# Varying a nanobody against a DUF3221 domain

The nanobody in this study covered a surface made mostly of loops and strands on a DUF3221 domain-containing protein from Paenibacillaceae. Its three binding loops (CDRs) lay against an aspartate-rich loop and nearby hydrophobic side chains, while its framework covered an adjoining patch. All structures and binding effects described here were computed, and none was measured.

Target sequence: MYRFLVILILVILLSSCNKTNGEEFTISGKVTAIDAKNHYVYVDNQGPIKYKDYNELEIGQRVTFVLYSKSKDDLWDPKLIKIKSFKSP

Starting nanobody: QVQLQESGGGLVQAGGSLRLSCTASGRTISDYTVGWFRQAPGKEREFVATVSRSGGSTDYADSVKGRFTISRDNAKNTVYLQMNSLKPEDTAVYYCAAIRFSGGSRREPKWYWGQGTQVTVSS

The two are predicted to dock like this:
């Protein structure tokens, strides 16, 4: 009984740890602003998107970010908005 | 599509307070994450504050933490920005914006912007 319950609890905990947050969404358009201090990028004035390679982008460059949020309640927090993929044609 | 209108801007002395309102039409604001942004002349638009759909979570730019409070009143279809201890560097056009980046087929994963309201803080 107790050994089975401990195993079940561990499986439940492992399943919770593997759960991803938020749906993926896409922000596509031209880079309109770059905030070098905070490493933020804005795409058609949408953002902020925290991007480690912000300094490789130029104003006017067309980009596509596929993003998701680690926020549990759909808060737009640039510390929790994560980049799944990036491309620039 | 959600349509947003800001109000409550104006001229205020440093140290003063203002409360901005963002009223939605076309859609219920309760389905959206809402943010406030600002843009001073000749500067880039910058993030100020956000509130989650439920109102249970908020986040603020470091420059306004402790002075500004975002809140929502879903019954009035309105989001507020209470601005206290205002400084001349807070002078900008303030925009509210809404996004819905979850919720399956009802998602609108693009920011929808209001028209903006001018805030001027004199020294």
């Amino acid at each position: 009984m107790y050994r089975f319950l401990v195993i079940l609890i561990l499986v439940i905990l492992l399943s919770s740890c593997n759960k991803t947050n938020g749906e993926e969404f896409t922000i596509s358009g031209k880079v309109t602003a770059i905030d070098a201090k905070n490493h933020y990028v804005y795409v058609d004035n949408q953002g902020p998107i925290k991007y480690k390679d912000y300094n490789e982008l130029e104003i006017g460059q067309r980009v596509t970010f596929v993003l998701y949020s680690k926020s549990k309640d759909d808060l737009w927090d640039p510390k929790l908005i994560k980049i799944k993929s990036f491309k620039s044609p | 599509q959600v349509q947003l209108q800001e109000s409550g801007g104006g001229l205020v002395q440093a140290g003063g307070s203002l409360r901005l309102s963002c009223t939605a039409s076309g859609r219920t604001i309760s389905d959206y994450t809402v943010g406030w942004f600002r843009q001073a002349p000749g500067k880039e638009r910058e993030f100020v504050a956000t509130v989650s759909r439920s109102g249970g979570s908020t986040d603020y730019a470091d420059s306004v933490k402790g002075r500004f409070t975002i809140s929502r009143d879903n019954a009035k279809n309105t989001v507020y920005l209470q601005m206290n201890s205002l400084k001349p560097e807070d002078t900008a056009v303030y925009y509210c914006a809404a996004i819905r980046f979850s919720g399956g087929s009802r998602r609108e994963p693009k920011w929808y912007w209001g028209q903006g309201t001018q805030v001027t803080v004199s020294s």

Residues are numbered sequentially along each chain, without an antibody numbering scheme. Every change was made in the nanobody, on the best design so far.

## Round 1: W111F

W111, in CDR3, rested against the target's Q46 and W76. Under W111F, predicted binding was essentially unaffected, and the starting design was retained. Phenylalanine kept both contacts, reached the target's G47 and formed a backbone hydrogen bond to Q46, although framework F47 lost one to the target's Y42. A smaller aromatic ring apparently sufficed.

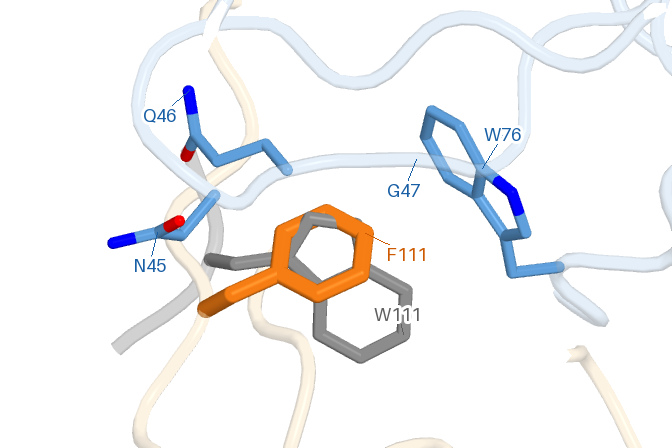
W111F is shown with the old side chain in gray, the new one in orange, and target residues N45, Q46, G47 and W76 in blue. In every panel, a dashed line is a polar contact in that particular model; only those that persist from model to model count as bonds in the text.

## Round 2: F101Y

F101, in CDR3, nestled among the target's F25, S69, D74, L75 and W76. The F101Y variant was predicted to be a weaker binder. It could not be placed reliably on the target, so its contacts were unknown. The added hydroxyl may have been hard to accommodate in this partly hydrophobic site.

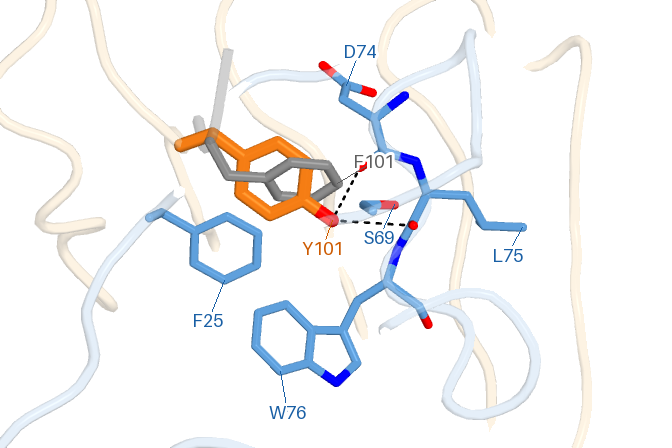
F101Y is shown with target residues F25, S69, D74, L75 and W76.

## Round 3: D59E+W111Y

D59, in CDR2, formed a salt bridge with the target's K79 but lay near the like-charged D77, while W111 contacted the target's Q46 and W76. The computed outcome of D59E+W111Y was a loss of binding. No dependable model of the complex emerged. Either the longer acid or the new hydroxyl could have been responsible.

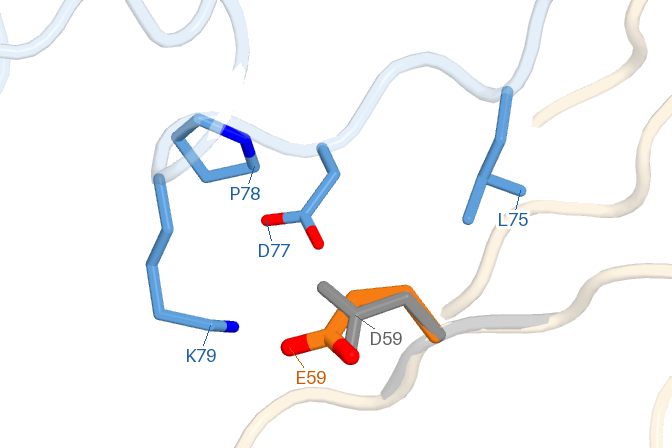
D59E is shown near target residues L75, D77, P78 and K79, with the variant laid onto the earlier pose.

## Round 4: T33G

T33, in CDR1, hydrogen-bonded to the backbone of the target's D74 and touched L75. For T33G, expected binding was much stronger, and it became the best design so far. Glycine only grazed D74, but the nanobody's R53 gained contact with the target's D73 and hydrogen bonds to the backbones of K72 and D73. Removing a branched side chain probably let CDR2 settle closer, repaying the lost hydrogen bond.

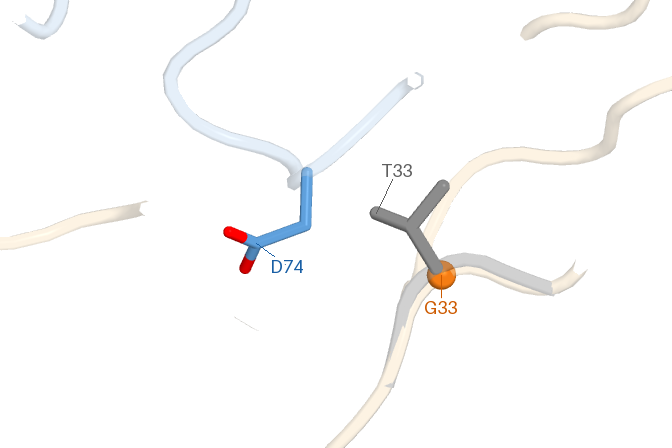
T33G is shown beside target residue D74, with the old nanobody laid onto the new pose.

## Round 5: G55N+R100E

G55, in CDR2, brushed the target's D73, and R100, in CDR3, lay against its D74. Under G55N+R100E, predicted binding was far worse. The variant's position on the target was uncertain. Glycine permits backbone turns that other residues resist, so losing it may have strained CDR2, but the pairing left the cause unresolved.

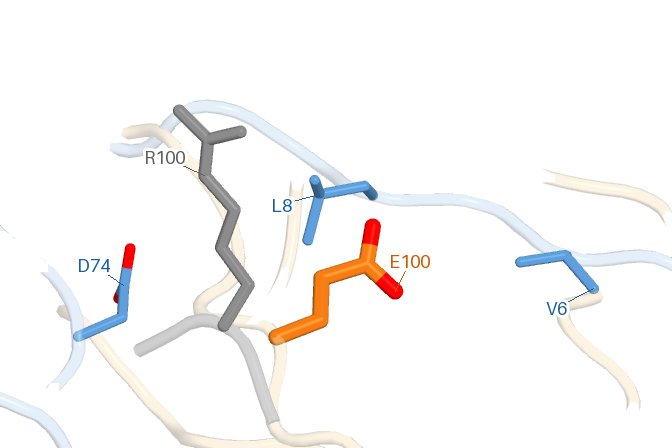
R100E is shown with target residues V6, L8 and D74, with the variant laid onto the earlier pose.

## Round 6: R53H+R106H

R53, in CDR2, formed salt bridges with the target's D73 and D74 and hydrogen-bonded to the backbones of K72 and D73. R106, in CDR3, had no lasting contact. R53H+R106H was modelled as a much weaker binder, with no reliable placement. Histidine is shorter than arginine and mostly uncharged, making position 53 the likelier source of the loss.

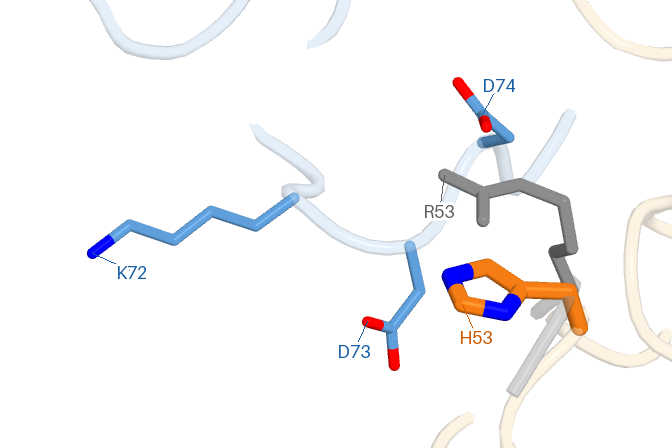
R53H is shown with target residues K72, D73 and D74.

## Round 7: R53M+S54V

R53 held the target's acidic loop, and neighboring S54 hydrogen-bonded to the target's D73 through both backbone and side chain. The predicted outcome of R53M+S54V was a large loss. The binding arrangement could not be established. Two hydrophobic side chains probably offered poor partners for exposed carboxylates, though their separate effects were unknown.

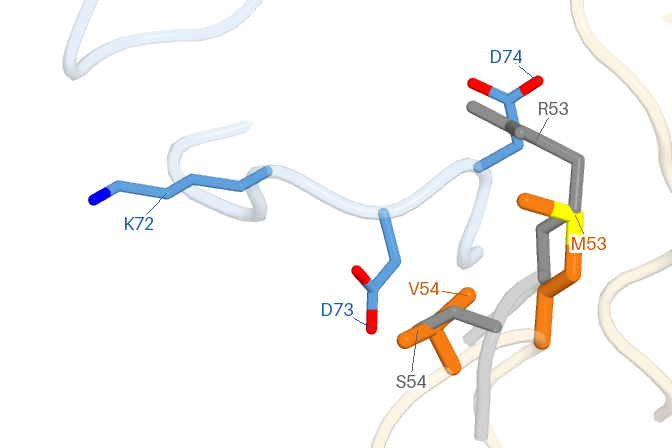
R53M+S54V is shown with target residues K72, D73 and D74.

## Round 8: S52Y+F101D

S52, in CDR2, hydrogen-bonded to the target's D73 and touched L75, while F101 lay among target residues including F25, L75 and W76. For S52Y+F101D, expected binding was far weaker than that of the best design so far. No trustworthy complex was obtained. Tyrosine may have crowded the loop, and aspartate put charge where a hydrophobic ring had been.

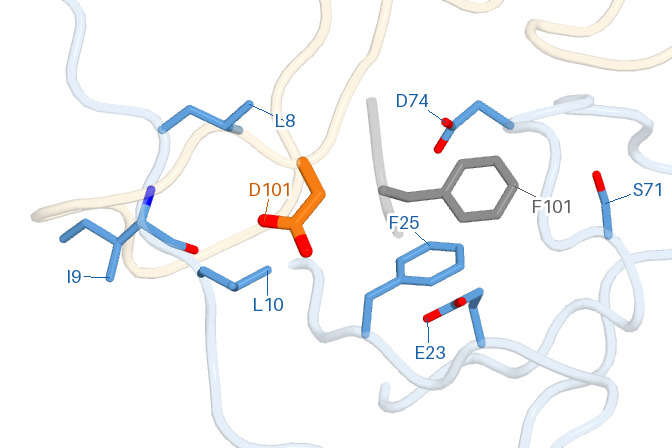
F101D is shown near target residues including E23, F25, S71 and D74, with the variant laid onto the earlier pose.

## Round 9: S52Q+R53Q

S52 and R53 both hydrogen-bonded to the target's D73, and R53 also paired its charge with D73 and D74. Under S52Q+R53Q, computed binding was much worse, and the new contacts could not be assigned. Glutamine can form hydrogen bonds, but it added bulk at 52 and removed charge at 53, either of which might have mattered.

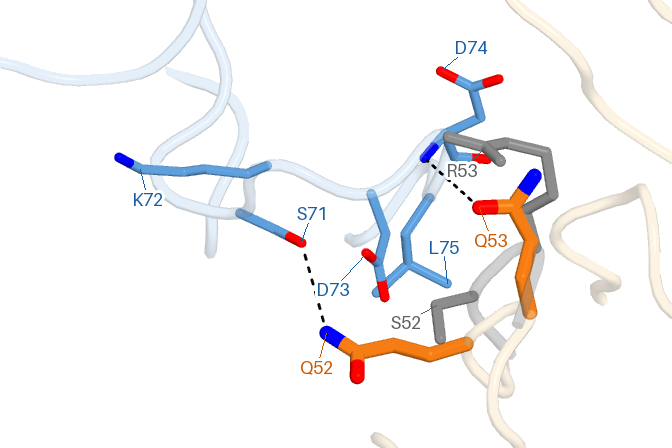
S52Q+R53Q is shown with target residues S71 through L75.

## Round 10: F101M+R106I

F101 touched the target's E23, F25, S69, D74, L75 and W76, whereas R106 had no stable partner. F101M+R106I was predicted to be a weaker binder. Methionine kept a backbone hydrogen bond to D74 but lay against only D74 and W76, and isoleucine found no partner. A flexible chain probably filled the site less well than a flat ring, although F101M was not tested alone.

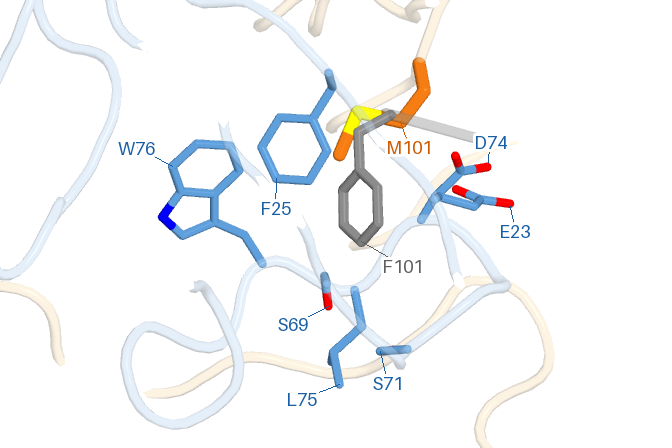
F101M is shown with target residues including F25, S69, D74, L75 and W76.

## Round 11: S52G+D59N

S52 contacted the target's D73 and L75, and D59 sat between the target's attractive K79 and repulsive D77. The predicted outcome of S52G+D59N was an improvement, and both changes were carried forward with T33G.

Glycine only skimmed the loop, while asparagine hydrogen-bonded to K79 and still touched D77. The nanobody's R53 traded its salt bridge with the target's D73 for another backbone hydrogen bond, and framework R45 and F47 gained contacts with the target's N45 and Y42, respectively. Extra room at 52, relief of repulsion at 59, or both could explain the gain.

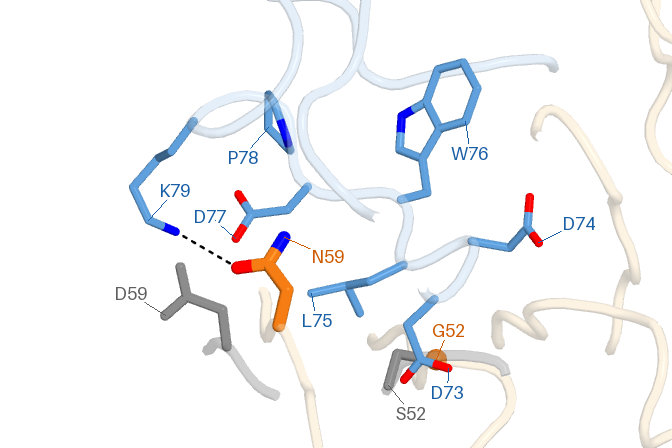
S52G+D59N is shown with target residues D73 through K79.

## Round 12: P109W

P109, in CDR3, rested on the target's F25. For P109W, expected binding was much weaker. Tryptophan touched both F25 and the target's I27, but the nanobody's R107 lost its backbone hydrogen bond with the target's T26, and R100 lost a salt bridge with the target's D74. The compact, rigid proline had probably held CDR3 in a shape worth more than the added contact.

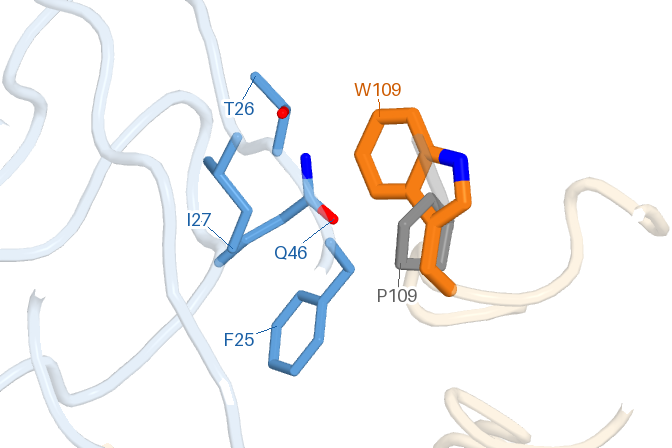
P109W is shown with target residues F25, T26, I27 and Q46.

## Round 13: G104H

G104, in CDR3, made glancing contact with the target's N21 and G22. Under G104H, predicted binding was about the same, and the change was not kept. Histidine only brushed the target's E23, suggesting a peripheral position with room to spare.

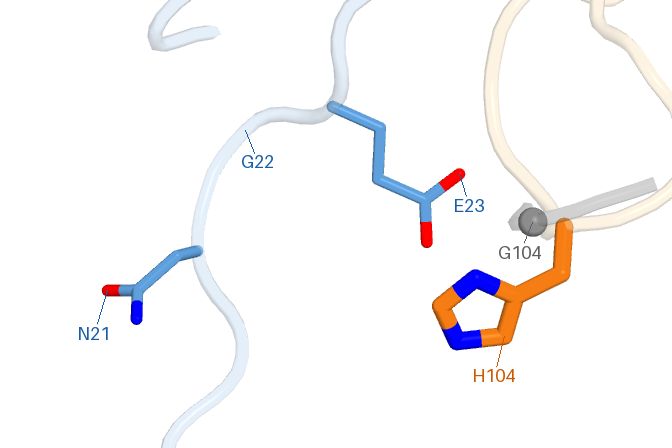
G104H is shown with target residues N21, G22 and E23.

## Round 14: S102T

S102, in CDR3, hydrogen-bonded to the target's D74 through backbone and side chain. S102T was modelled as a roughly equal binder and was set aside. Threonine preserved both bonds and sat against D74, while F101 lost contact with the target's S71. The shared hydroxyl probably made the two residues interchangeable.

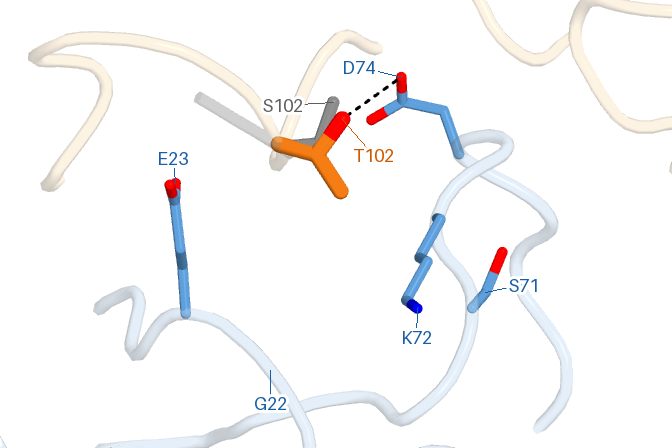
S102T is shown with target residues G22, E23, S71, K72 and D74.

## Round 15: S54N

S54 hydrogen-bonded to the target's D73. The computed outcome of S54N was no appreciable change, so serine stayed. Asparagine scarcely reached D73, but the nanobody's S57 formed a hydrogen bond to it, perhaps compensating for the bonds lost.

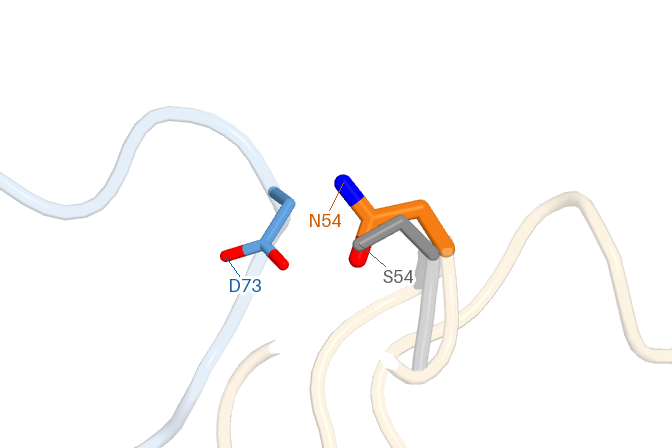
S54N is shown beside target residue D73.

## Round 16: G104N

G104 lay at the fringe of the interface, by the target's N21 and G22. For G104N, expected binding was on par with the best design so far, which was retained. Asparagine only grazed the target's E23 and E24 and, like histidine, seemed to find little to engage.

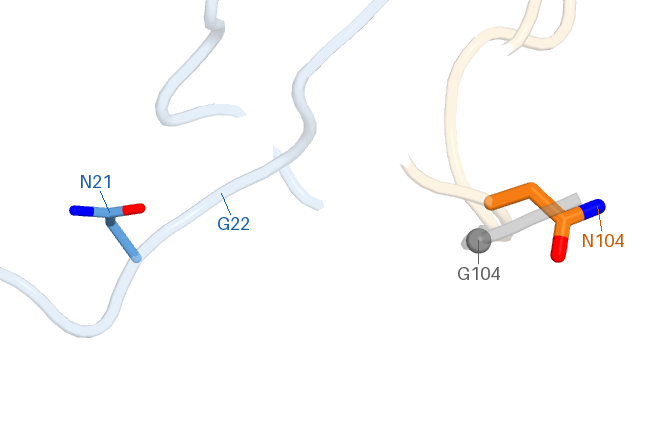
G104N is shown with target residues N21 and G22.

## Round 17: R107S

R107, in CDR3, formed a backbone-to-backbone hydrogen bond with the target's T26. Under R107S, predicted binding was largely unaffected, and the change was not adopted. Serine kept the bond, as suits a main-chain interaction. R100 lost its salt bridge with the target's D74 at no evident cost.

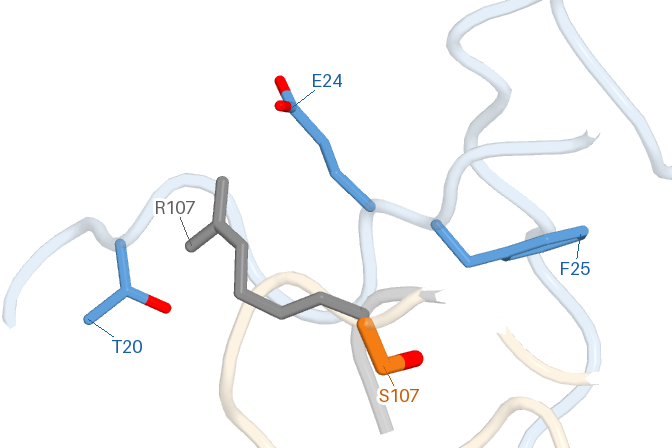
R107S is shown with target residues T20, E24 and F25.

## Round 18: G52L+P109L

G52 lay lightly against the target's D73, D74 and L75, and P109 against its F25. G52L+P109L was predicted to be a far weaker binder, with no well-defined placement. Leucine added bulk at 52 and removed proline's constraint at 109. Earlier rounds made both plausible causes.

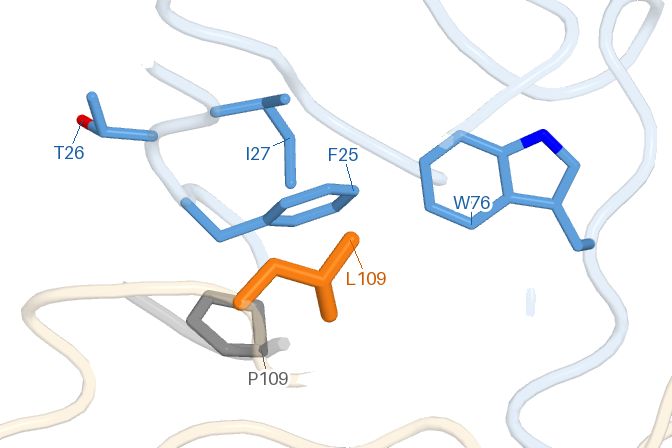
P109L is shown with target residues F25, T26, I27 and W76, with the variant laid onto the earlier pose.

## Round 19: R100D

R100 formed a salt bridge with the target's D74. The predicted outcome of R100D was an improvement, and the change was kept. Aspartate made no persistent target contact. In CDR2, S57 and N59 gained hydrogen bonds to the target's D73 and D77, respectively, while R53 and S57 gave up other contacts.

The benefit may have come from indirect repositioning, but the contacts did not clearly explain it. The result also suggested that negative charge at 100 was not, by itself, the cause of the loss with G55N+R100E.

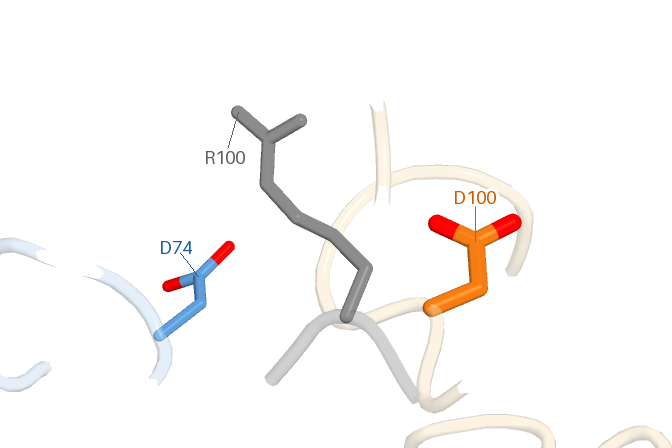
R100D is shown with target residue D74.

## The resulting design

The best design overall carried T33G+S52G+D59N+R100D. It was predicted to bind far better than the starting nanobody, with a confidently modelled interface.

Final nanobody: QVQLQESGGGLVQAGGSLRLSCTASGRTISDYGVGWFRQAPGKEREFVATVGRSGGSTNYADSVKGRFTISRDNAKNTVYLQMNSLKPEDTAVYYCAAIDFSGGSRREPKWYWGQGTQVTVSS

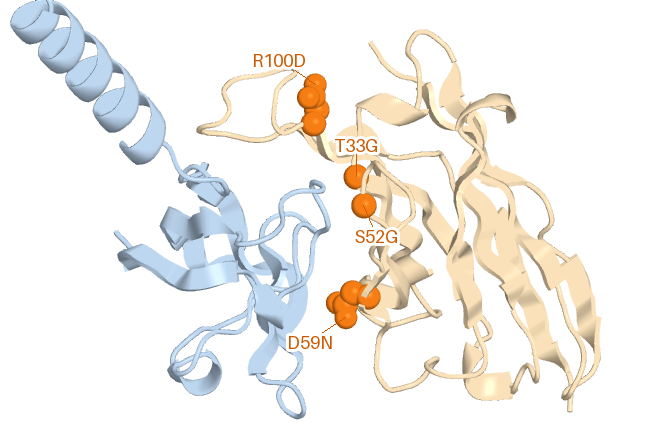
The final complex shows the target in pale blue, the nanobody in pale orange, and side chains differing from the start as orange spheres.

## What this target wants from a binder

The predictions favored a close, polar fit around the target's D73 to K79 loop. Glycine at nanobody position 33 gave a large gain. Glycine at 52 and neutral asparagine at 59 helped as a pair, and every variant with a larger residue than serine at 52 fared poorly. R53 and the hydroxyls of S54 and S57 engaged the target's D73 and D74. Asparagine was tolerated at 54, but all replacements of R53, each accompanied by another change, brought large predicted losses.

Around the target's F25 and W76, the models favored phenylalanine at nanobody position 101, proline at 109, and tryptophan or phenylalanine at 111. The nanobody's T50 and I99 also contacted W76, and framework E44, R45, F47 and W113 covered the adjoining patch, though none of these was varied. Position 102 accepted either small hydroxyl residue, 104 and 107 tolerated the changes tried, and 100 favored aspartate over arginine despite the lost salt bridge.

The predictions argued against crowding the acidic loop, stripping the charge from 53, adding polar groups at 101, or replacing proline 109 with a large side chain merely to gain contact.